Engineer: The target is a YD repeat-containing protein with this sequence: MWPASPPGPVRAGAHHDHRHGHPRAGDARAAALRTLDRRVGTRAVSDPGGLGGEVRYEWMAGGCWLVQHVDLRHGDEHDRGAECTGWDESSGELRSHSFGSRGELLEYTYRIEGDLLTTWFGGTDSPARFEGRSSADGTVNEGAWQWPGGGCASTMTRC

The starting design is a 64-residue minibinder: MKNLTFEEKKEKLKELAKEIKEKNKKEGTNKLTAEDFSKIFDIISSAPYPSDRIYFRIVAEYLR

Modelled complex:
């Protein structure tokens, strides 16, 4: 459906001089969902503390939700769950709903701009957010969680 | 807090989450504050992805 009217041309390809086009709701949604395409597939994960396992990303039928299946182990602990990430019309951001196998429920908000990932714990009004950059092949993610009065570096290297 | 095992961090996060839940109930809120996050990260210390998400799930389990 047509978005609320921008003052000028109707579409980016409509023969007007457009250098950055005015985004419409459909354009913004499609662009945001496309930033998730690079995640599709299965990834082995580990850390020096003995965490191991895998995460698997796949699109749900319909292409509206990227589903991350989590199957991780740490000692005798087995952490399983799913996280669904999709477009949130009210915020204009990617929003996720994480469901843990013991009934845990979490939400995150993501903004992906090139290799820059911003993750809020909850909504964009959250005091805590992660900012980081991923390598082109996805083997390194470097960044930090931040909150008023503090911060904590977080670096991931896949095995 | 340095060099805590995963199980020690898990137990400390459970207790912290229960305290936050009681405070939130008394104050009529469901939001985590900057102080809450500071306490969480003091326990987690360093937690590269995806370990940070596991610890957040532990907190969420006991905030319910």
């Amino acid at each position: 459906m047509w978005p609320a009217s921008p003052p000028g041309p109707v579409r980016a390809g409509a023969h007007h001089d457009h250098r950055h086009g005015h985004p419409r709701a459909g354009d913004a949604r499609a662009a945001a969902l496309r930033t998730l395409d690079r995640r599709v597939g299965t990834r082995a994960v580990s850390d020096p503390g003995g965490l191991g396992g895998e995460v698997r990303y796949e699109w749900m039928a319909g292409g509206c939700w990227l589903v991350q299946h989590v199957d991780l182990r740490h000692g005798d602990e087995h952490d399983r769950g799913a996280e669904c990430t999709g477009w949130d019309e009210s915020s204009g951001e990617l929003r996720s709903h994480s469901f843990g196998s013991r009934g845990e429920l979490l939400e995150y908000t993501y903004r992906i701009e090139g290799d820059l990932l911003t993750t809020w714990f909850g909504g964009t009004d959250s005091p805590a957010r992660f900012e980081g950059r991923s390598s082109a092949d996805g083997t390194v993610n470097e960044g930090a969680w931040q909150w008023p009065g503090g911060g904590c570096a977080s670096t991931m290297t896949r095995c | 807090m340095k060099n805590l095992t995963f199980e020690e961090k898990k137990e400390k996060l459970k207790e912290l989450a229960k305290e936050i839940k009681e405070k939130n109930k008394k104050e009529g809120t469901n939001k985590l504050t900057a102080e809450d996050f500071s306490k969480i990260f003091d326990i987690i210390s360093s937690a590269p992805y995806p370990s940070d998400r596991i610890y957040f799930r532990i907190v969420a389990e006991y905030l319910r």

Where do they meet?

Analyst: The site lies mostly on the target's strands. Binder helices 2 and 3 cover hydrophobic target residues including Leu106, Phe121, Trp145 and Trp147. Helix 3 also meets the target's charged Asp79, Glu83, Arg102 and Glu104, while helix 1 reaches its His74 and Glu77. All structures here are computed, so every effect on binding is a prediction rather than a measurement.

Engineer: What does A60L do in the binder's helix 3?

Analyst: It ranks lower than the start, which remains the running best. Binder Ala60 rests against target Leu106, and the leucine design has no reliable placement. There may be too little room for a larger side chain.

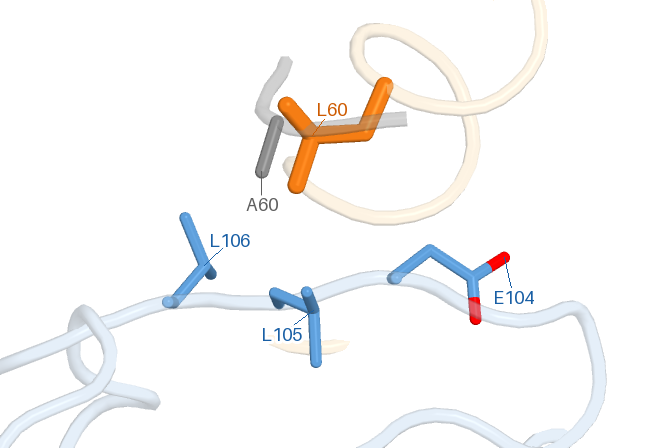
A60L is shown with the old side chain gray, the new one orange, and target Glu104, Leu105 and Leu106 blue. Each close-up shows one of several predicted models, with close polar atoms joined by dashes; some don't hold up in repeat predictions, and the text doesn't count them.

Engineer: And F6N, in helix 1?

Analyst: It is expected to be a much weaker binder. Binder Phe6 lies against target His74 and Glu77. Asparagine's contacts are uncertain, but a small polar amide probably cannot replace the ring's broad packing surface.

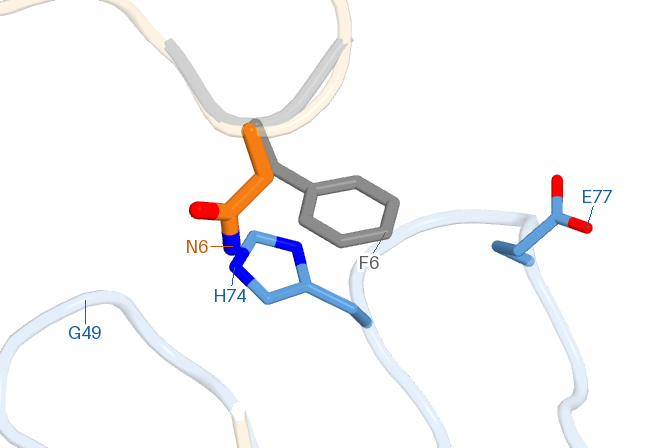
F6N is overlaid on the earlier pose, near target Gly49, His74 and Glu77.

Engineer: How about F6H?

Analyst: This edit is predicted to diminish binding, and the design's placement is unclear. The loss is smaller than with asparagine, perhaps because histidine still offers target His74 and Glu77 a flat ring, though a smaller, more polar one than phenylalanine's.

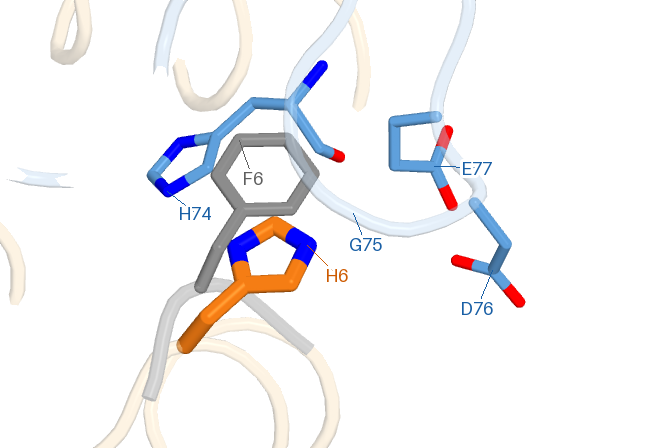
F6H appears beside target His74, Gly75, Asp76 and Glu77.

Engineer: What comes of F6D/A60Y?

Analyst: The design ranks far lower, with no dependable bound structure. Aspartate replaces a packing ring with negative charge near target Glu77, while tyrosine adds bulk by target Leu106. Repulsion, lost packing and crowding could all contribute.

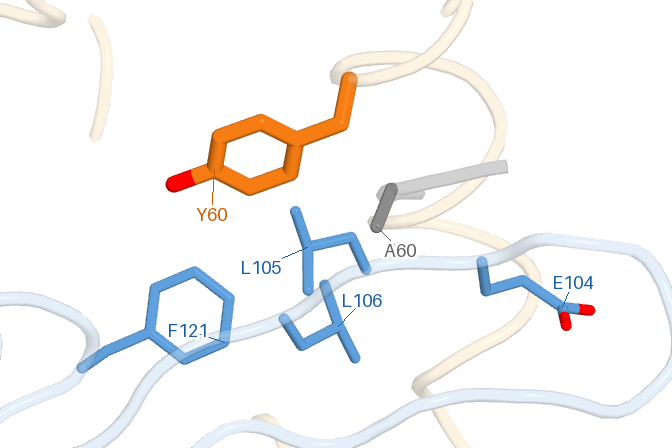
A60Y is shown with target Glu104, Leu105, Leu106 and Phe121.

Engineer: What about E61Q, in helix 3?

Analyst: It ranks about the same, so the start stays the running best. Binder Glu61 forms a salt bridge with target Arg102 but sits near the like-charged target Glu104. Glutamine touches both and hydrogen-bonds to Arg102, so losing an attraction may offset losing a repulsion. The binder also shifts, bringing its Ala60 against target Glu104 and breaking its Ser51 hydrogen bond to target Asp47.

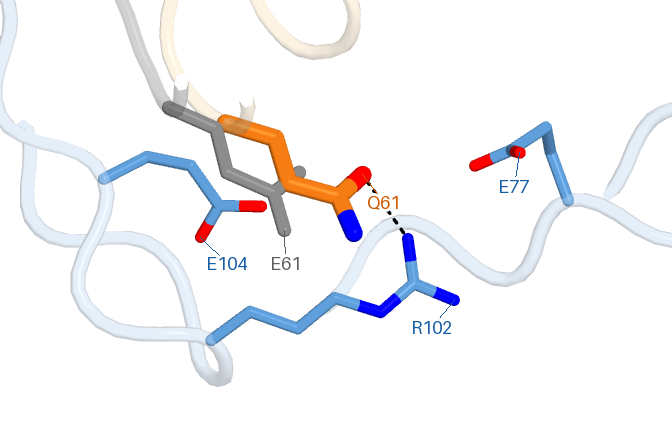
E61Q appears among target Glu77, Arg102 and Glu104.

Engineer: How does K10R/S45D fare?

Analyst: The pair is predicted to diminish binding sharply. Binder Lys10, in helix 1, forms a salt bridge with target Glu77, and binder Ser45, in a loop, only grazes target Cys152. The new arrangement is unresolved, and since arginine keeps the positive charge, the contacts do not explain the loss.

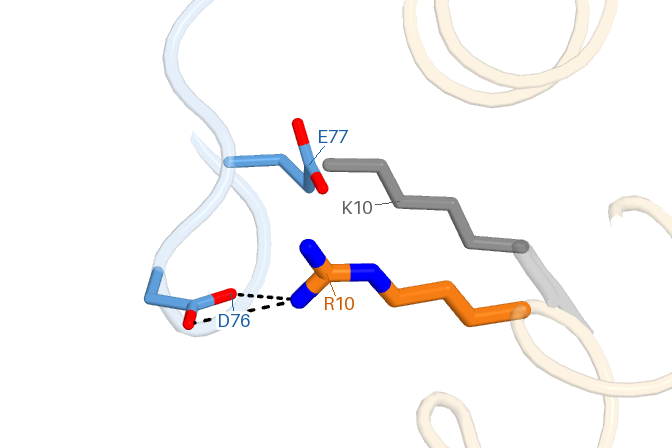
K10R is shown beside target Asp76 and Glu77.

Engineer: And E7Y/A60M?

Analyst: That design ranks lower and cannot be placed with confidence. Replacing binder Glu7 in helix 1 removes a negative charge near target Glu77, while methionine may crowd target Leu106. The two effects cannot be separated.

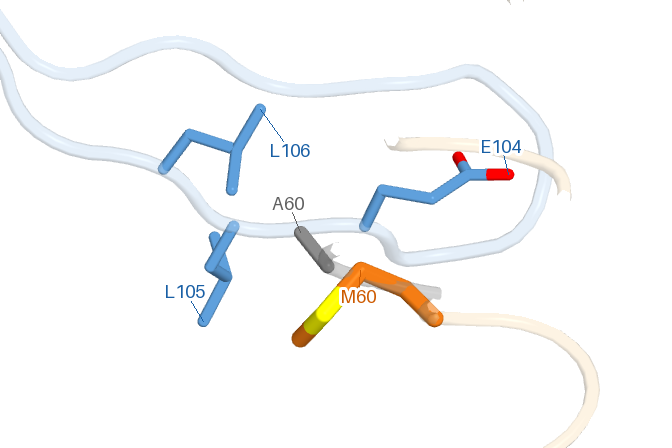
A60M appears with target Glu104, Leu105 and Leu106.

Engineer: What does K31Y do in the loop before helix 2?

Analyst: A weaker binder is expected. Binder Lys31 makes only glancing contact with target Asp125, and tyrosine's position is uncertain. The lysine may supply a loose electrostatic attraction that a neutral ring cannot.

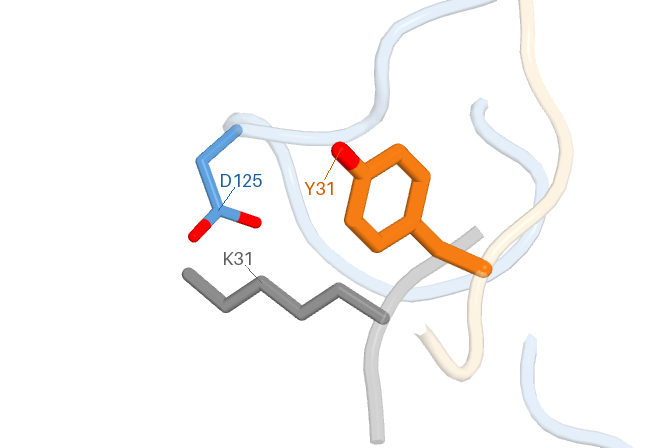
K31Y is shown near target Asp125.

Engineer: What happens with F56L/A60F?

Analyst: It ranks lower, without a trustworthy pose. Binder Phe56, in helix 3, nestles among target Tyr108, Phe121 and Trp145. Leucine may fill that aromatic pocket less well, or the added phenylalanine may be too large beside target Leu106.

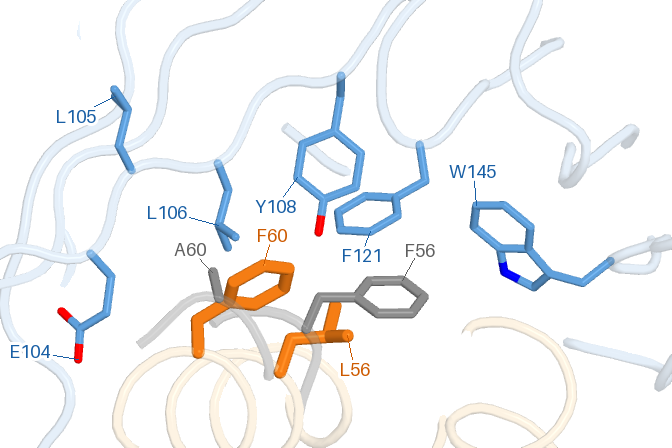
F56L/A60F is shown with target residues including Leu106, Tyr108, Phe121 and Trp145.

Engineer: And F56Y on its own?

Analyst: This is expected to be a far weaker binder. No clear bound arrangement emerges, though the only addition is a hydroxyl. The pocket formed by target Tyr108, Phe121 and Trp145 may offer it neither room nor a suitably placed hydrogen-bond partner.

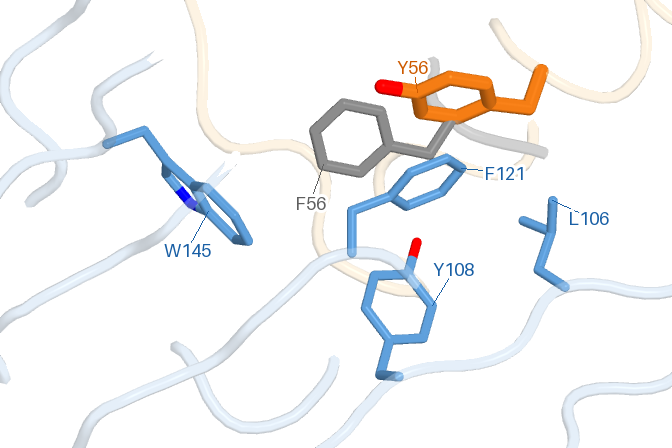
F56Y appears among target Leu106, Tyr108, Phe121 and Trp145.

Engineer: Where does F6S/R53L land?

Analyst: It ranks much lower, and its contacts are undetermined. Binder Arg53, in helix 3, makes a salt bridge to target Glu83, lies against target Tyr108 and hydrogen-bonds to target Tyr110. Leucine can make neither polar interaction, but serine also removes the binder's Phe6 ring, so the blame cannot be assigned.

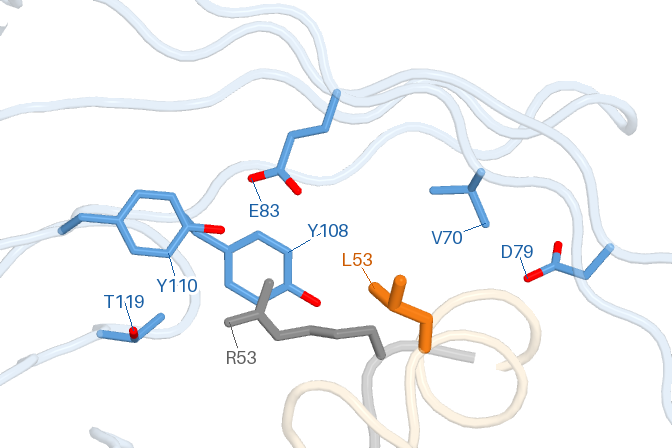
R53L is overlaid on the earlier pose, with target residues including Glu83, Tyr108 and Tyr110.

Engineer: How about F6I/F37Y?

Analyst: Together they are predicted to diminish binding greatly. Binder Phe37, in helix 2, contacts target Phe121, Pro127, Ala128 and Trp147. A hydroxyl may suit that nonpolar patch poorly, and branched isoleucine may not replace the flat ring at binder position 6. With no reliable pose, both remain inferences.

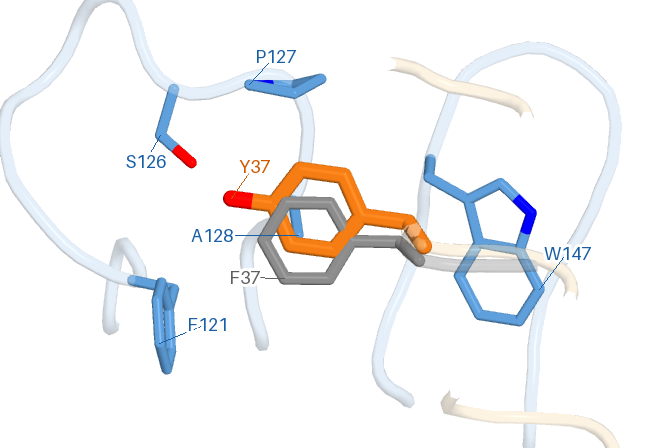
F37Y is overlaid on the earlier pose, near target Phe121, Pro127, Ala128 and Trp147.

Engineer: What does E61F do?

Analyst: It ranks higher and becomes the running best. Phenylalanine stays against target Arg102 and Glu104, giving up both the salt bridge and the repulsion, and a shift brings binder Ala60 against target Glu104. Glutamine also removes the charge but brings no gain, so the ring's broader packing surface may make the difference.

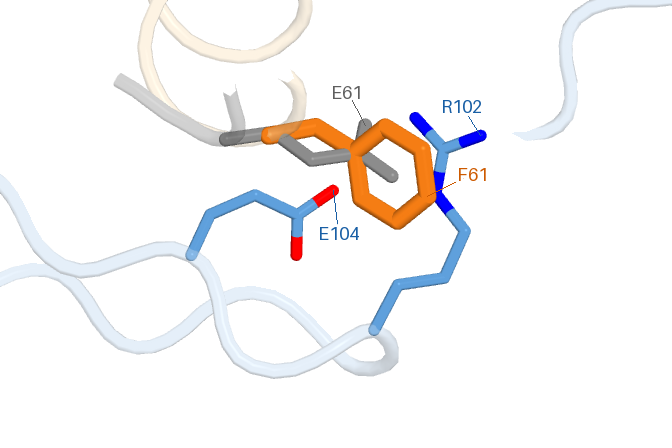
E61F is shown beside target Arg102 and Glu104.

Engineer: With E61F carried forward, what about R57V?

Analyst: A much weaker binder is expected. Binder Arg57, in helix 3, forms a salt bridge with target Asp79 and a hydrogen bond with target Ser98. The valine design has no settled placement, and a short nonpolar side chain could supply neither interaction.

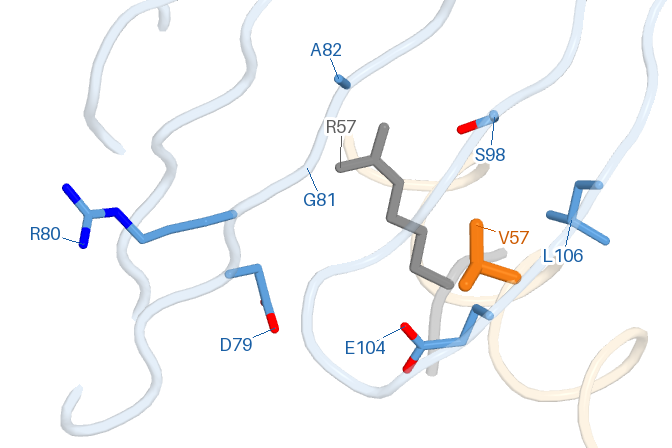
R57V appears with target residues including Asp79, Ser98, Glu104 and Leu106.

Engineer: And P48I/I58F?

Analyst: That pair ranks far lower, leaving the pose in doubt. Binder Pro48, in the loop before helix 3, has no consistent target contact, while binder Ile58 leans on target Glu77. An altered loop shape or a crowded ring is possible, but the contacts do not settle it.

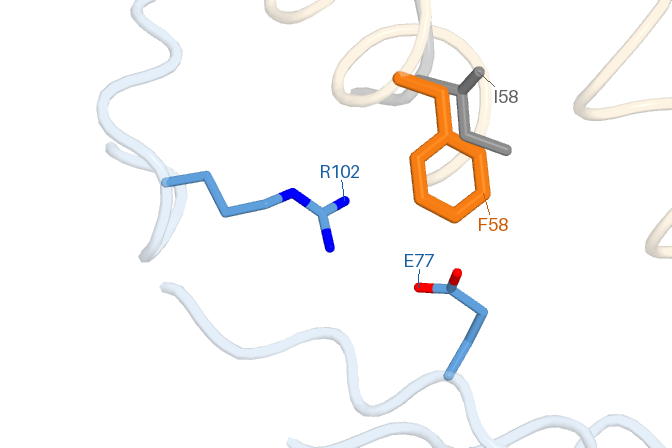
I58F is shown with target Glu77 and Arg102.

Engineer: What comes of P48S/F61R?

Analyst: It is predicted to boost binding greatly, and both edits enter the running best. Binder Arg61 keeps the packing against target Arg102 and Glu104 and adds salt bridges to target Glu77 and Glu104, which plausibly outweigh repulsion from Arg102. Binder Ser48 just brushes target Asn141, and binder Arg64 moves its hydrogen bond from the backbone of target Arg102 to that of Gly103. The salt bridges are an appealing explanation, but the loop edit may contribute too.

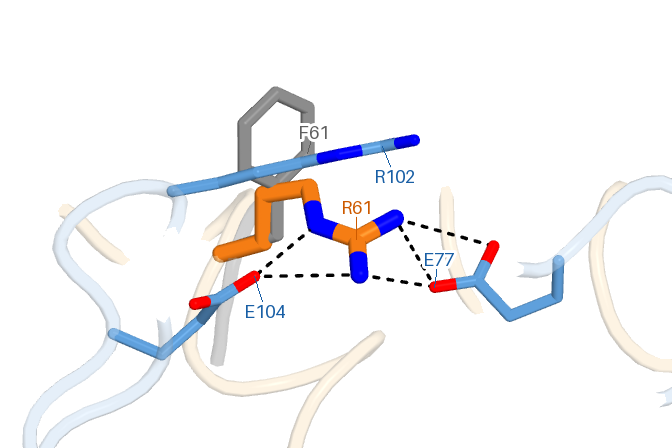
F61R appears among target Glu77, Arg102 and Glu104.

Engineer: How does R57Y fare on that design?

Analyst: It ranks much lower. Tyrosine keeps the hydrogen bond to target Ser98 and contacts target Asp79, Gly100, Glu104 and Leu106, but the Asp79 salt bridge is gone. Binder Glu7 also loses a hydrogen bond to the backbone of target Asp76. Taken with the valine result, this suggests that packing cannot replace the positive charge here.

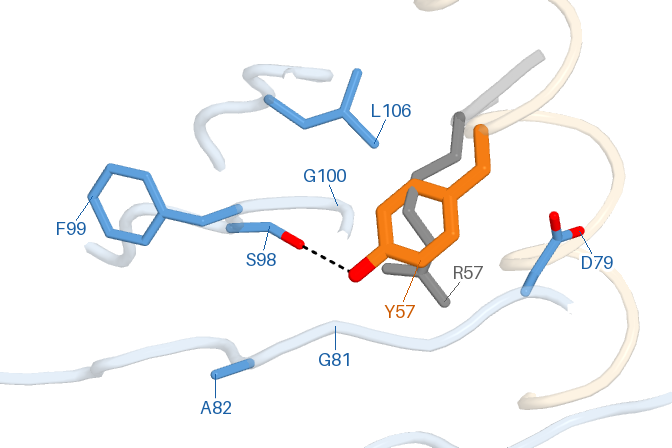
R57Y is shown with target residues including Asp79, Ser98, Gly100 and Leu106.

Engineer: What about R61V?

Analyst: The edit is predicted to diminish binding severely. Its contacts cannot be read reliably, but valine cannot form arginine's salt bridges to target Glu77 and Glu104. Binder Ser48 is still present, so this supports a role for binder Arg61 itself.

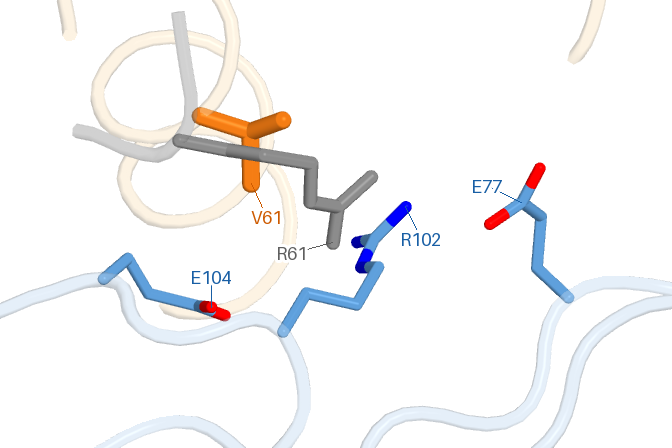
R61V appears beside target Glu77, Arg102 and Glu104.

Engineer: And P50I/D52Q, near the start of helix 3?

Analyst: This is expected to be a stronger binder and becomes the running best. Binder Pro50 touches target Val45, Leu51 and Leu72. Isoleucine keeps the first two and trades Leu72 for target Trp2 and Thr157. Binder Gln52 retains aspartate's hydrogen bond to target Trp145 and adds others to target Ser154 and the backbone of Ala153.

Elsewhere, binder Phe37 and Ser38 gain contact with target Trp147, binder Phe41 exchanges target Ala128 for Cys152, and binder Tyr49 leaves target Gln68 and Asn141. Wider nonpolar packing and glutamine's longer reach may both help, though neither edit is isolated.

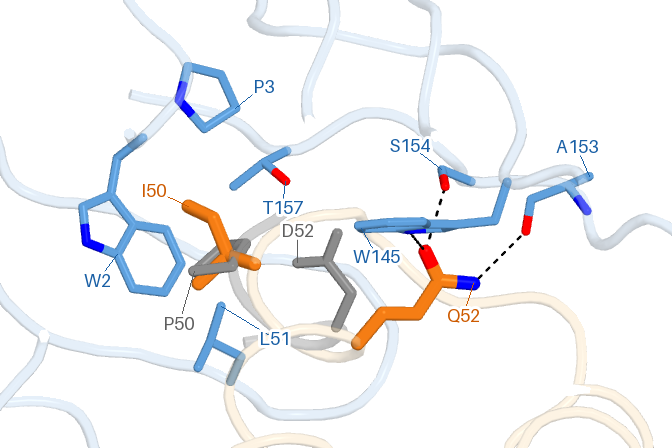
P50I/D52Q is shown with target residues including Trp2, Leu51, Trp145, Ala153, Ser154 and Thr157.

Engineer: Which design is best overall?

Analyst: The one carrying P48S/P50I/D52Q/E61R ranks far higher than the start and has a confidently predicted interface. Its sequence is: MKNLTFEEKKEKLKELAKEIKEKNKKEGTNKLTAEDFSKIFDIISSASYISQRIYFRIVARYLR

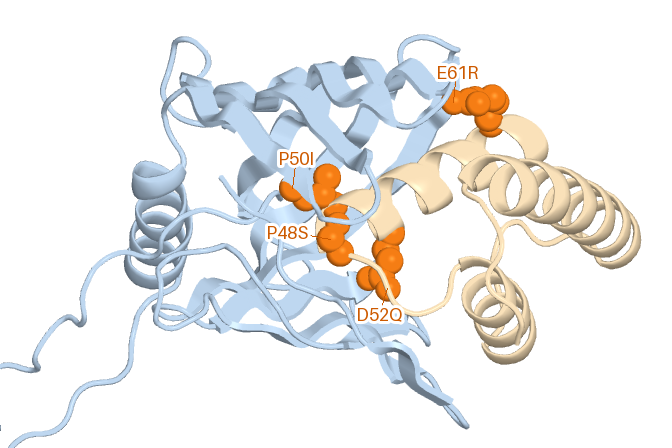
The whole final complex shows the target in pale blue, the binder in pale orange, and side chains that differ from the start as orange spheres.

Engineer: What does this target want from a binder?

Analyst: The predictions favor phenylalanine at binder position 6, against target His74 and Glu77, and at 56, in the target's aromatic pocket. Binder Phe37 and Phe41 extend that packing around target Trp147, though neither is varied alone.

They also favor long, positive side chains facing the target's acids: binder Arg57 at target Asp79, binder Arg61 between target Glu77 and Glu104 and, less certainly, binder Arg53 at target Glu83. Paired edits support a small polar serine at binder position 48, nonpolar isoleucine at 50 and hydrogen-bonding glutamine at 52.

The predictions disfavor smaller polar residues at binder position 6, tyrosine at 31 or 56, and replacing the arginine at 57 or 61 with a neutral residue. Position 60 appears best left as alanine, since every design that enlarges it ranks lower, although only leucine is tried alone.